The target is UPF0102 protein IPG76_12655 from an Acidobacteriota bacterium, or possibly one domain of it, and the binder is an 88-residue minibinder.

Target sequence: MLTLFRRSNRKLNAKSHLELGRLGEALAIDFLKKNQYRIIAVNYTAPIGHSLSGRQISGEIDIIALDESSEPFILTFIEVKARSSVKIATPQAAVDLRKQRQIIRTSKVFRRTLGLQNDPFRFDVISVMISHDGESRIELLRDYFSDLDFRKVRWLDLPC

Starting binder: SEEEEEFKKFLRKMFKKTKKAVEEKDPEGIQKVIEEYQKEYGDTQFKQGVRITVKALKHIKRRLKKGKKVKVKMADPDGDGAIFYVEN

Here is the predicted structure of the unmutated complex.
């Protein structure tokens, strides 16, 4: 897997009371802008189905952006994985299959709502590692997963 | 660039007009914003972002016409390519 790896120079001497998720999102947005993405939506939510009890189930996408570094421009649906550890040798960008399915379903709602069904699209992951030293490491994983991985799987036939 | 900064200023201006039109439940105000986007930037290097934003504005206009609740926010406070959300 070829990944874009970049160490952020943004001052991250954040106090321990700052929320990791919000800081990671802000760093991801700044990184994307520096890499020719144009932000379209942040924290997009939409109904994607109902539970067996009738409760509405919502999906969420952290960042929706237009990747303007490609030709043609590509509509991207981006998951941000923020972590606050310098000692964990874990996969930085792992997104479990349930989360991938949720993002795919939510992206379909977005695309249908705006009439973008025929636009090229992609699913990216941004991994943000934030250390207490005030350093951050940002990795953009383009095309990390695809709806093609789930085309013959009956995910849509399962209860939400 | 100078073109990007002018576009960002335009986006912030359009967001203010969109928010006002939503608060006033004024779908024709949304239509005017759509027309300003297309006139000023529809045939520029920003055309794909404008196309997506115009589609979002058309969705907002349809919801306002149906008397549905609409909430808009700027996705990027710096204004470069922000899109407006619709409350579900």
């Amino acid at each position: 897997m070829l990944t874009l790896f970049r160490r952020s120079n943004r001052k991250l001497n954040a106090k321990s009371h700052l929320e990791l998720g919000r800081l990671g999102e802000a760093l991801a947005i700044d990184f994307l802008k520096k890499n020719q993405y144009r932000i379209i939506a942040v924290n997009y939510t939409a109904p994607i189905g109902h539970s067996l009890s009738g409760r509405q189930i919502s999906g969420e996408i952290d960042i929706i952006a237009l990747d303007e570094s490609s030709e043609p421009f590509i509509l991207t649906f981006i998951e941000v994985k923020a972590r606050s550890s310098v000692k964990i040798a874990t996969p930085q960008a792992a997104v479990d299959l349930r989360k991938q399915r949720q993002i795919i379903r939510t992206s379909k709602v977005f695309r249908r709502t705006l009439g973008l069904q025929n636009d090229p699209f992609r699913f990216d992951v941004i991994s943000v590692m934030i250390s207490h030293d005030g350093e951050s490491r940002i990795e953009l994983l383009r095309d990390y997963f695809s709806d093609l991985d789930f085309r013959k799987v009956r995910w849509l036939d399962l209860p939400c | 660039s100078e073109e990007e900064e002018e576009f960002k200023k335009f986006l912030r201006k359009m967001f203010k007009k969109t928010k006002k039109a939503v608060e006033e439940k004024d779908p024709e105000g949304i239509q005017k914003v759509i027309e300003e986007y297309q006139k000023e930037y529809g045939d520029t290097q920003f055309k794909q972002g404008v196309r997506i934003t115009v589609k979002a504005l058309k969705h907002i206009k349809r919801r306002l016409k149906k008397g549905k609740k609409v909430k808009v926010k700027m996705a990027d406070p710096d204004g470069d390519g922000a899109i407006f959300y619709v409350e579900n």

The target's site includes a strand running from Arg38 to Val42, with Lys33 on a nearby helix, and a hydrophobic patch formed by Ile40, Leu66, Leu114 and Leu116. All structures and binding changes here are computed predictions, and none is an observation. Each candidate is made from, and compared with, the reference: the best design so far.

Q: Should I expect K55I/D76W to boost binding?

A: No, a large decline is predicted. The binder's Lys55, on helix 3, packs against the target's Leu114 and Leu116 and hydrogen-bonds to the Gly115 backbone, while its loop residue Asp76 pairs with Lys33. Neither new side chain can supply those polar bonds, and no reliable binding arrangement emerges.

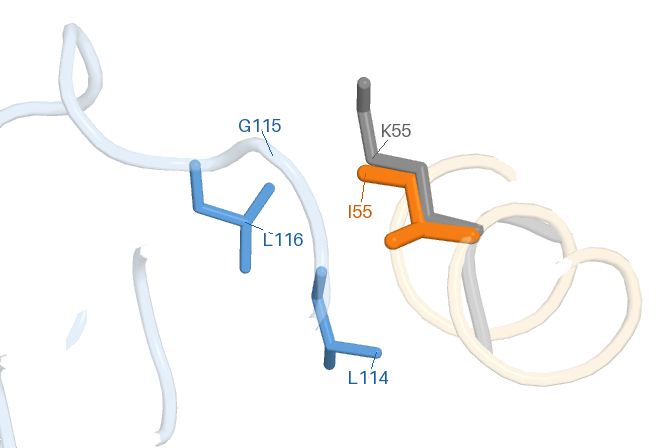
K55I, overlaid on the earlier pose, near Leu114, Gly115 and Leu116, with the old side chain gray, the new one orange and target residues blue. Here and below, any dashes link polar atoms that lie close in one sampled model; the text counts only contacts that most of the models share.

Q: What is the impact of R62L/A75W on predicted binding strength?

A: Predicted strength falls sharply. The binder's Arg62 only grazes the target's Thr113, but its Ala75 sits in a loop against Ile39 and Ala41. Tryptophan may be too bulky there, though the complex is too uncertain to tell.

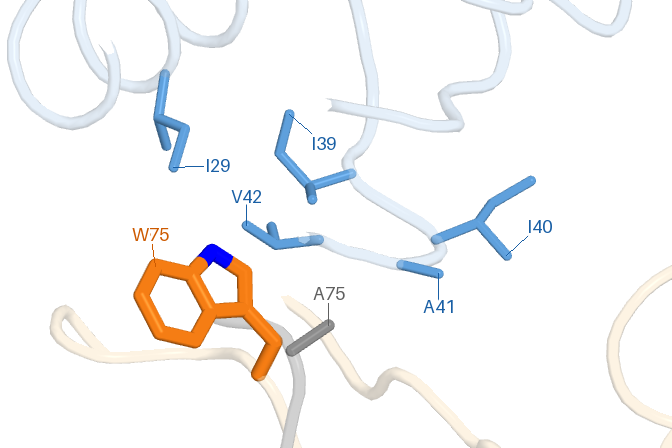
A75W near the target's Ile29 and Ile39 through Val42.

Q: Is H59Q/G81L predicted to bind more weakly than the reference, or more strongly?

A: Probably neither; the predictions are roughly equal. On helix 3, glutamine rests against the target's Thr113 as histidine does. Loop residue 81 goes from brushing Ile39 to packing on Arg38, without evident benefit.

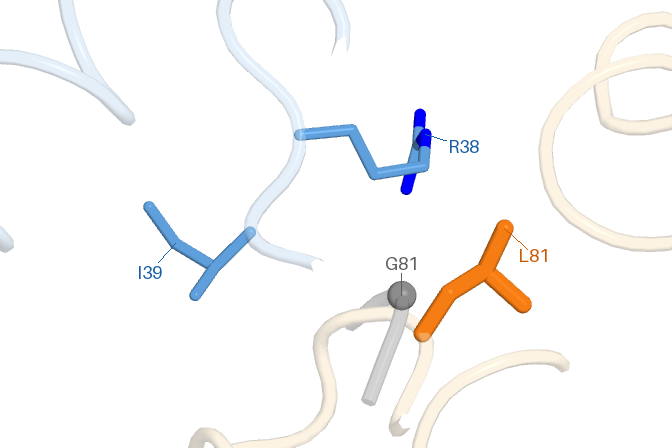
G81L beside the target's Arg38 and Ile39.

Q: Should I expect G81V/Y85M to boost binding?

A: No, expect about the same. Val81, like glycine, only skims the target's Ile39. On the binder's second strand, methionine gives up Tyr85's contacts with Ala41 and Val42, including a hydrogen bond, keeps Tyr44 and reaches Phe110 and Leu114. The exchange may balance out.

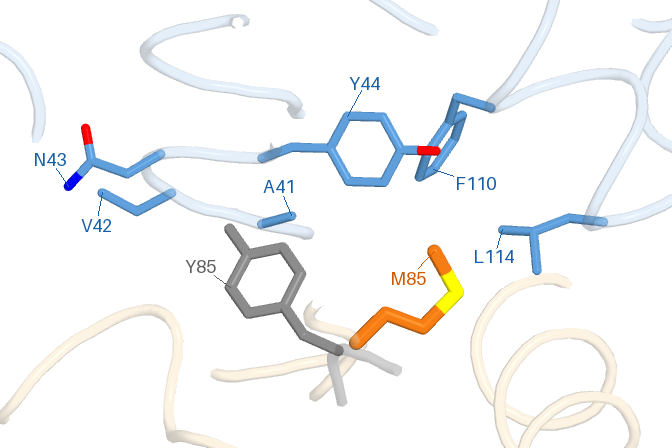
Y85M with the target's Ala41 through Tyr44, Phe110 and Leu114.

Q: How does E4Q/A56S affect computed binding strength?

A: It drops steeply in the prediction, and the binder finds no dependable position. Glutamine removes the charge that pairs Glu4, on helix 1, with the target's Arg38. Serine puts a hydroxyl where Ala56, on helix 3, meets the nonpolar Leu114. Either could be costly.

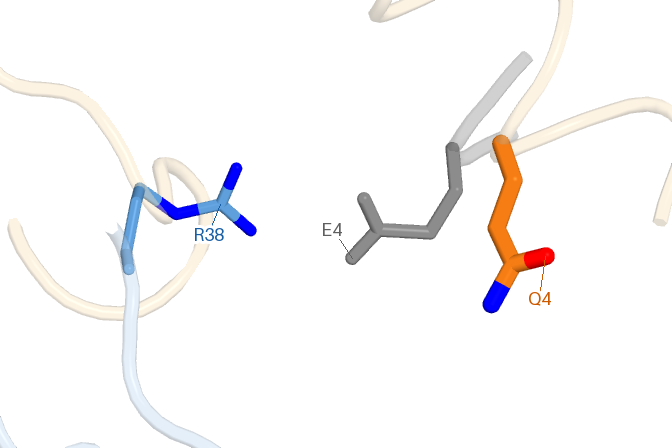
E4Q, overlaid on the earlier pose, beside the target's Arg38.

Q: Is G49F/F84E expected to bind more weakly or more strongly?

A: Much more strongly, by prediction, and it becomes the reference. Gly49 on helix 3 hardly reaches the target's Leu66, whereas phenylalanine lies against Arg38 and Ile40. On the second strand, Phe84 has no steady contact, Glu84 lightly touches Val42 and Asn43, and Ile83 loosens from Ile40. The ring plausibly fills empty space, although the two mutations are not tested separately.

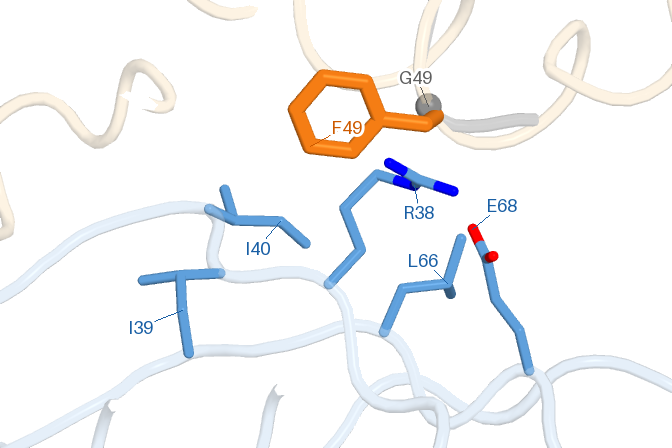
G49F among the target's Arg38, Ile39, Ile40, Leu66 and Glu68.

Q: Should I expect F49Q/E87I to boost binding?

A: No, expect a large decline, with no trustworthy complex. Glutamine removes the ring covering the target's Arg38 and Ile40. Isoleucine replaces the binder's terminal-loop Glu87, which packs on Tyr44 and Ala46 and shares a backbone hydrogen bond with Thr45.

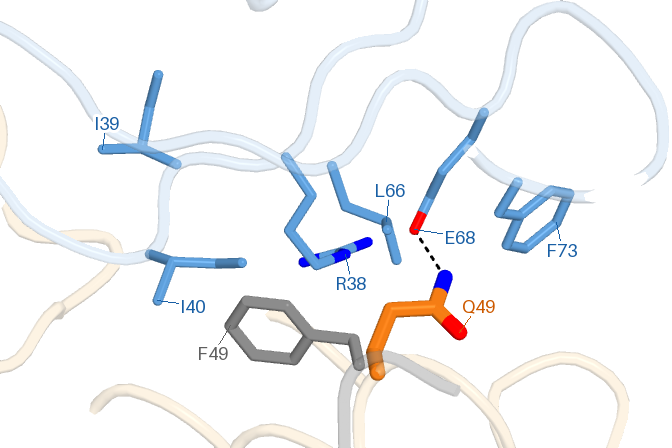
F49Q near the target's Arg38 through Ile40, Leu66, Glu68 and Phe73.

Q: What does F7Q/D76R do to modelled binding strength?

A: Predicted strength decreases. Phe7 on helix 1 packs on the target's Arg38; glutamine scarcely touches it, and Glu4's salt bridge also disappears. Arg76 finds Ile29 and pairs with Asp30, but it replaces attraction to Lys33 with a nearby like charge.

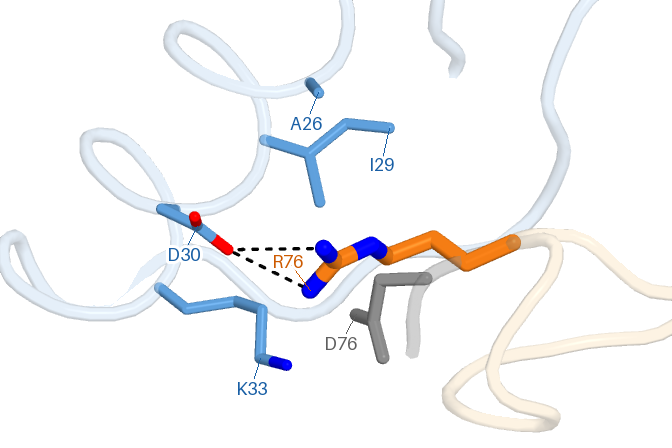
D76R with the target's Ala26, Ile29, Asp30 and Lys33.

Q: Is E4R/A56V predicted to bind more weakly or more strongly?

A: Much more weakly, according to the prediction. Arg4 pairs with the target's Glu68 but sets a positive charge beside Arg38, the former partner of Glu4. Val56 only grazes Ile40 and Leu114, perhaps because its branched shape suits the helix poorly. Ala75 gains packing on Ile39, apparently too little to compensate.

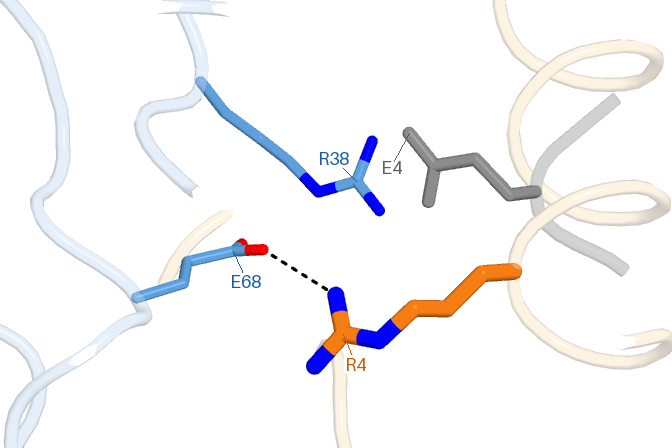
E4R with the target's Arg38 and Glu68.

Q: Should I expect I52S/D78E to boost binding?

A: No, a steep decline is predicted, and the binder's placement becomes uncertain. Ile52 on helix 3 nestles among the target's Ile40, Leu66 and Leu116, which small, polar serine would leave poorly covered. That seems the likelier cause, since D78E keeps the charge that pairs this loop residue with Lys33.

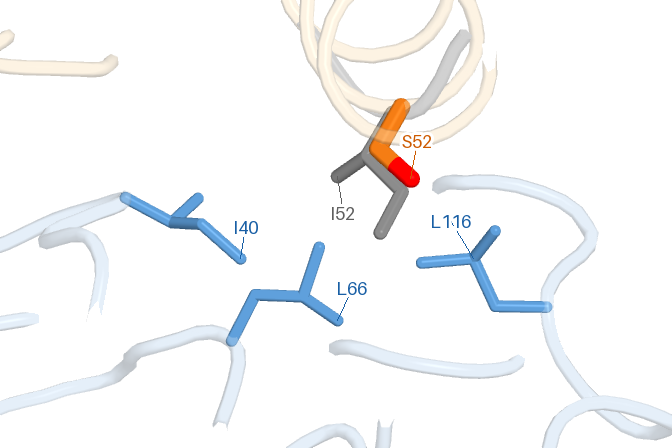
I52S, overlaid on the earlier pose, with the target's Ile40, Leu66 and Leu116.

Q: What is the impact of K55I/A56L on computed binding strength?

A: It decreases in the prediction. Both new side chains pack on the target's Leu114, but Ile55 lacks lysine's contact with Leu116 and its hydrogen bond to Gly115. Elsewhere, the binder's Ile52 leaves Leu66, Glu4 nears the like-charged Glu68, and Gln48 gains a bond to the Phe73 backbone. Lysine's long chain and polar tip may suit this patch edge better.

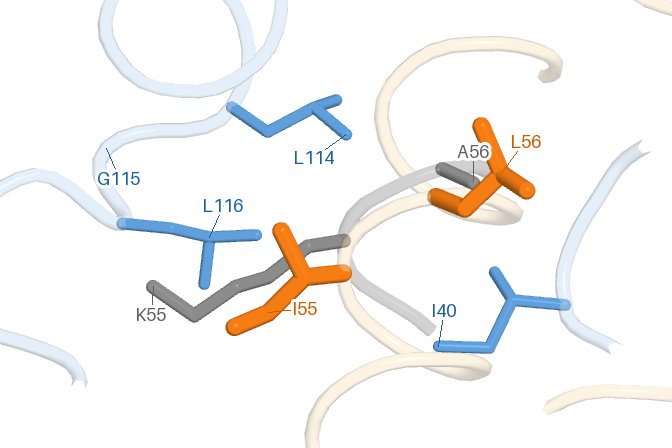
K55I/A56L with the target's Ile40, Leu114, Gly115 and Leu116.

Q: Is Q48F/I83M expected to bind more weakly or more strongly?

A: More weakly, as modelled. On helix 3, Phe48 keeps glutamine's contact with the target's Phe73 and adds Leu66 and Asp119. Met83 makes a backbone hydrogen bond with Ile40, where isoleucine only brushes the strand. These apparent gains leave the decline unexplained.

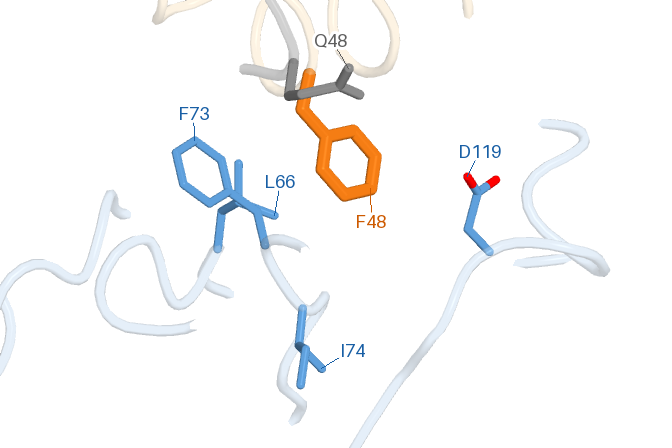
Q48F with the target's Leu66, Phe73, Ile74 and Asp119.

Q: Should I expect F49Q/A82G to boost binding?

A: No, expect a large decline. Gln49 still meets the target's Arg38 and hydrogen-bonds to Glu68, but loses Ile40. Gly82 gives up alanine's light touches on Ala41 and Val42 and may loosen the loop. A new hydrogen bond seems a poor substitute for nonpolar packing here.

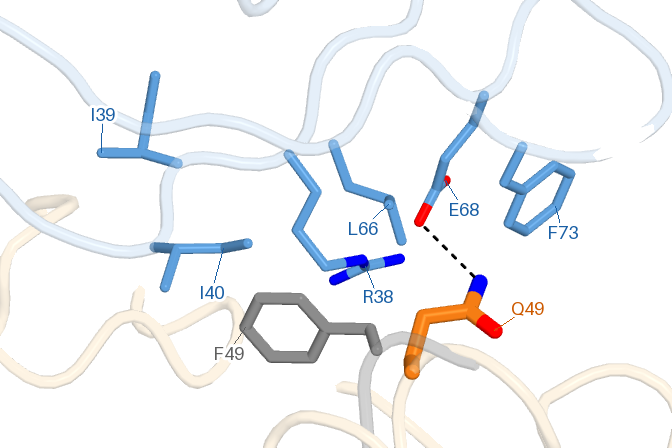
F49Q with the target's Arg38 through Ile40, Leu66, Glu68 and Phe73.

Q: How does F7Q/E84Y affect modelled binding strength?

A: Predicted strength decreases. Tyr84 packs on the target's Ala41 and bonds to the Val42 backbone, more than glutamate does. However, Gln7 again loosens from Arg38 and Glu4's salt bridge again disappears, suggesting that Phe7 supports that pairing.

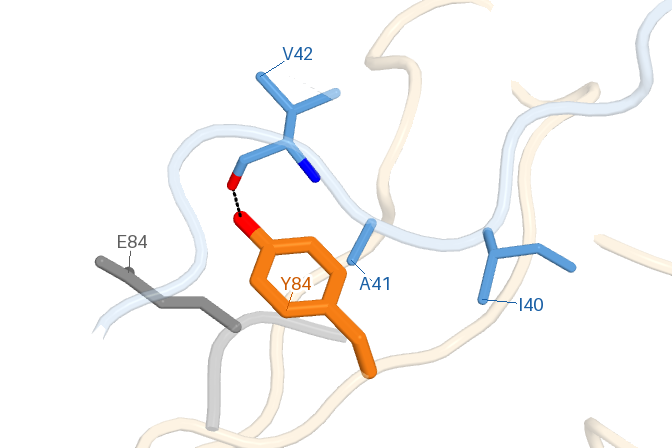
E84Y, with the old binder overlaid on the new pose, near the target's Ile40, Ala41 and Val42.

Q: Is A75L/D76W predicted to bind more weakly or more strongly?

A: Far more weakly, by prediction. Ala75's packing on the target's Val42 dwindles to a graze with leucine. Trp76 cannot pair with Lys33, and the binder's Asp80 loses its salt bridge there too. Bulk may displace this acidic loop.

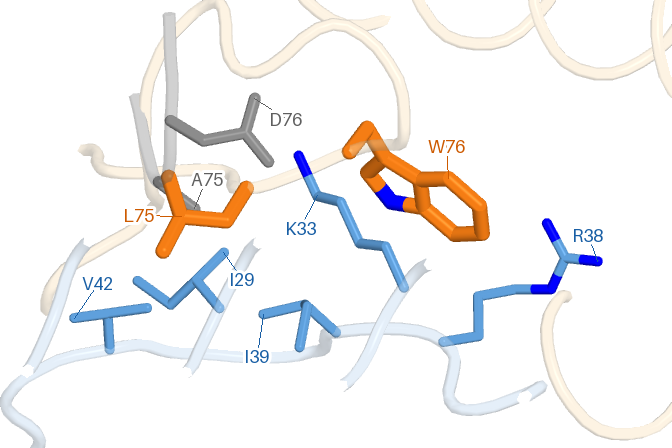
A75L/D76W with the target's Ile29, Lys33, Arg38, Ile39 and Val42.

Q: Should I expect F49L/E87I to boost binding?

A: No, a decline is expected. Leu49 keeps the target's Arg38 but misses Ile40, Ile87 trades the Tyr44 region for Thr113, and the binder's Lys55 slips off Leu114. The predicted loss is milder than with F49Q/E87I, so leucine appears to serve better than glutamine at 49.

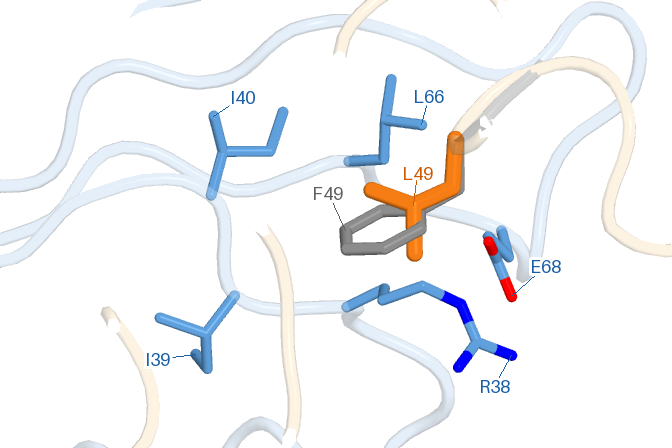
F49L near the target's Arg38 through Ile40, Leu66 and Glu68.

Q: What does F49K/K55L do to computed binding strength?

A: Predicted strength falls sharply, and no convincing complex forms. Lys49 would bring a positive charge where the ring meets the target's Arg38, and leucine lacks the amino group for Lys55's bond to Gly115.

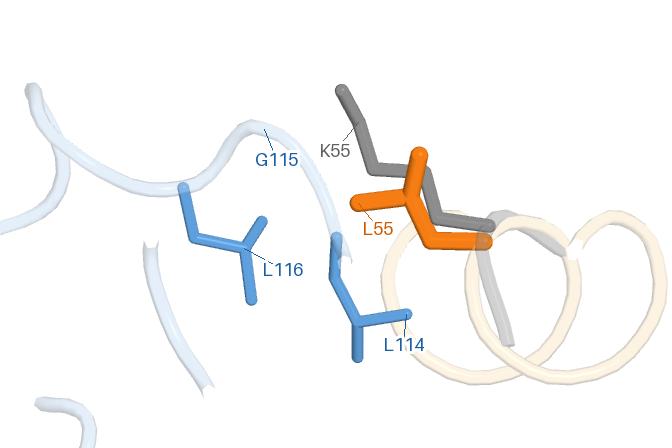
K55L, overlaid on the earlier pose, with the target's Leu114, Gly115 and Leu116.

Q: Is T53D/A56M expected to bind more weakly or more strongly?

A: More strongly, as modelled, and it becomes the reference. Position 53 on helix 3 has no steady target contact before or after. Met56 packs on the target's Leu114, as alanine does, and its flexible, unbranched chain may fit more snugly. The binder's Gln48 gains a bond to the Phe73 backbone and Ala75 settles on Ile39 and Ile40, while Phe46 leaves Arg38 and Phe49 leaves Ile40. Neither mutation can be credited alone.

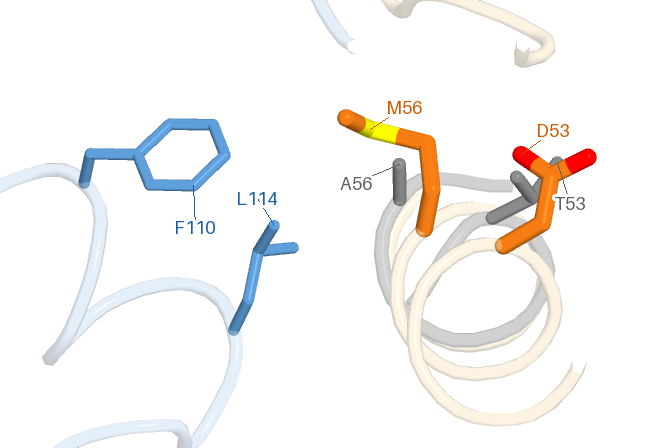
T53D/A56M with the target's Phe110 and Leu114.

This candidate, carrying G49F/T53D/A56M/F84E, is the best overall. It is predicted to bind far better than the starting design, with a confidently modelled interface.

Final binder: SEEEEEFKKFLRKMFKKTKKAVEEKDPEGIQKVIEEYQKEYGDTQFKQFVRIDVKMLKHIKRRLKKGKKVKVKMADPDGDGAIEYVEN

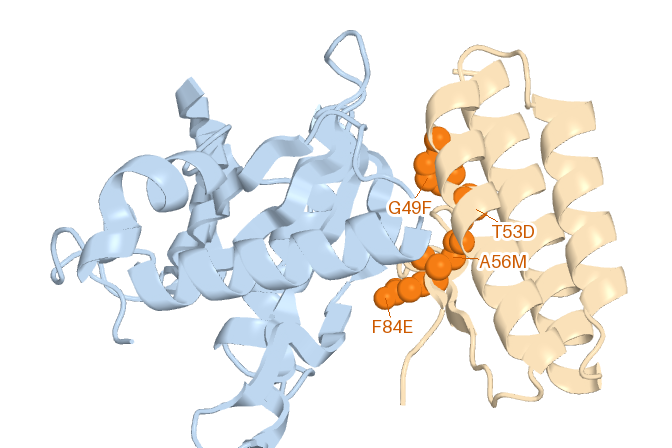
The final complex, with the target pale blue, the binder pale orange and side chains that differ from the start as orange spheres.

The predictions favor nonpolar cover of the target's hydrophobic patch by helix 3: Ile52 at the center, an aromatic ring at 49 against Arg38 and Leu66, and methionine at 56 against Leu114. At the edge, they favor Lys55, which combines packing with a bond to Gly115, while Arg51 pairs with Asp119.

The target's positive residues call for acidic partners: Glu4, alongside Phe7, for Arg38, and Asp76, Asp78 and Asp80 for Lys33. Small residues at 75 and 82 lie close along the target's strand, where Glu84 bonds to the Val42 backbone. Positions 59, 81 and 85 tolerate the changes tried.

Because every candidate pairs two mutations, the cautions are inferences. The predictions favor avoiding polar residues at 49 or 52, like charges beside Arg38 or Lys33, bulk at 75 or 76, and purely hydrophobic replacements for Lys55.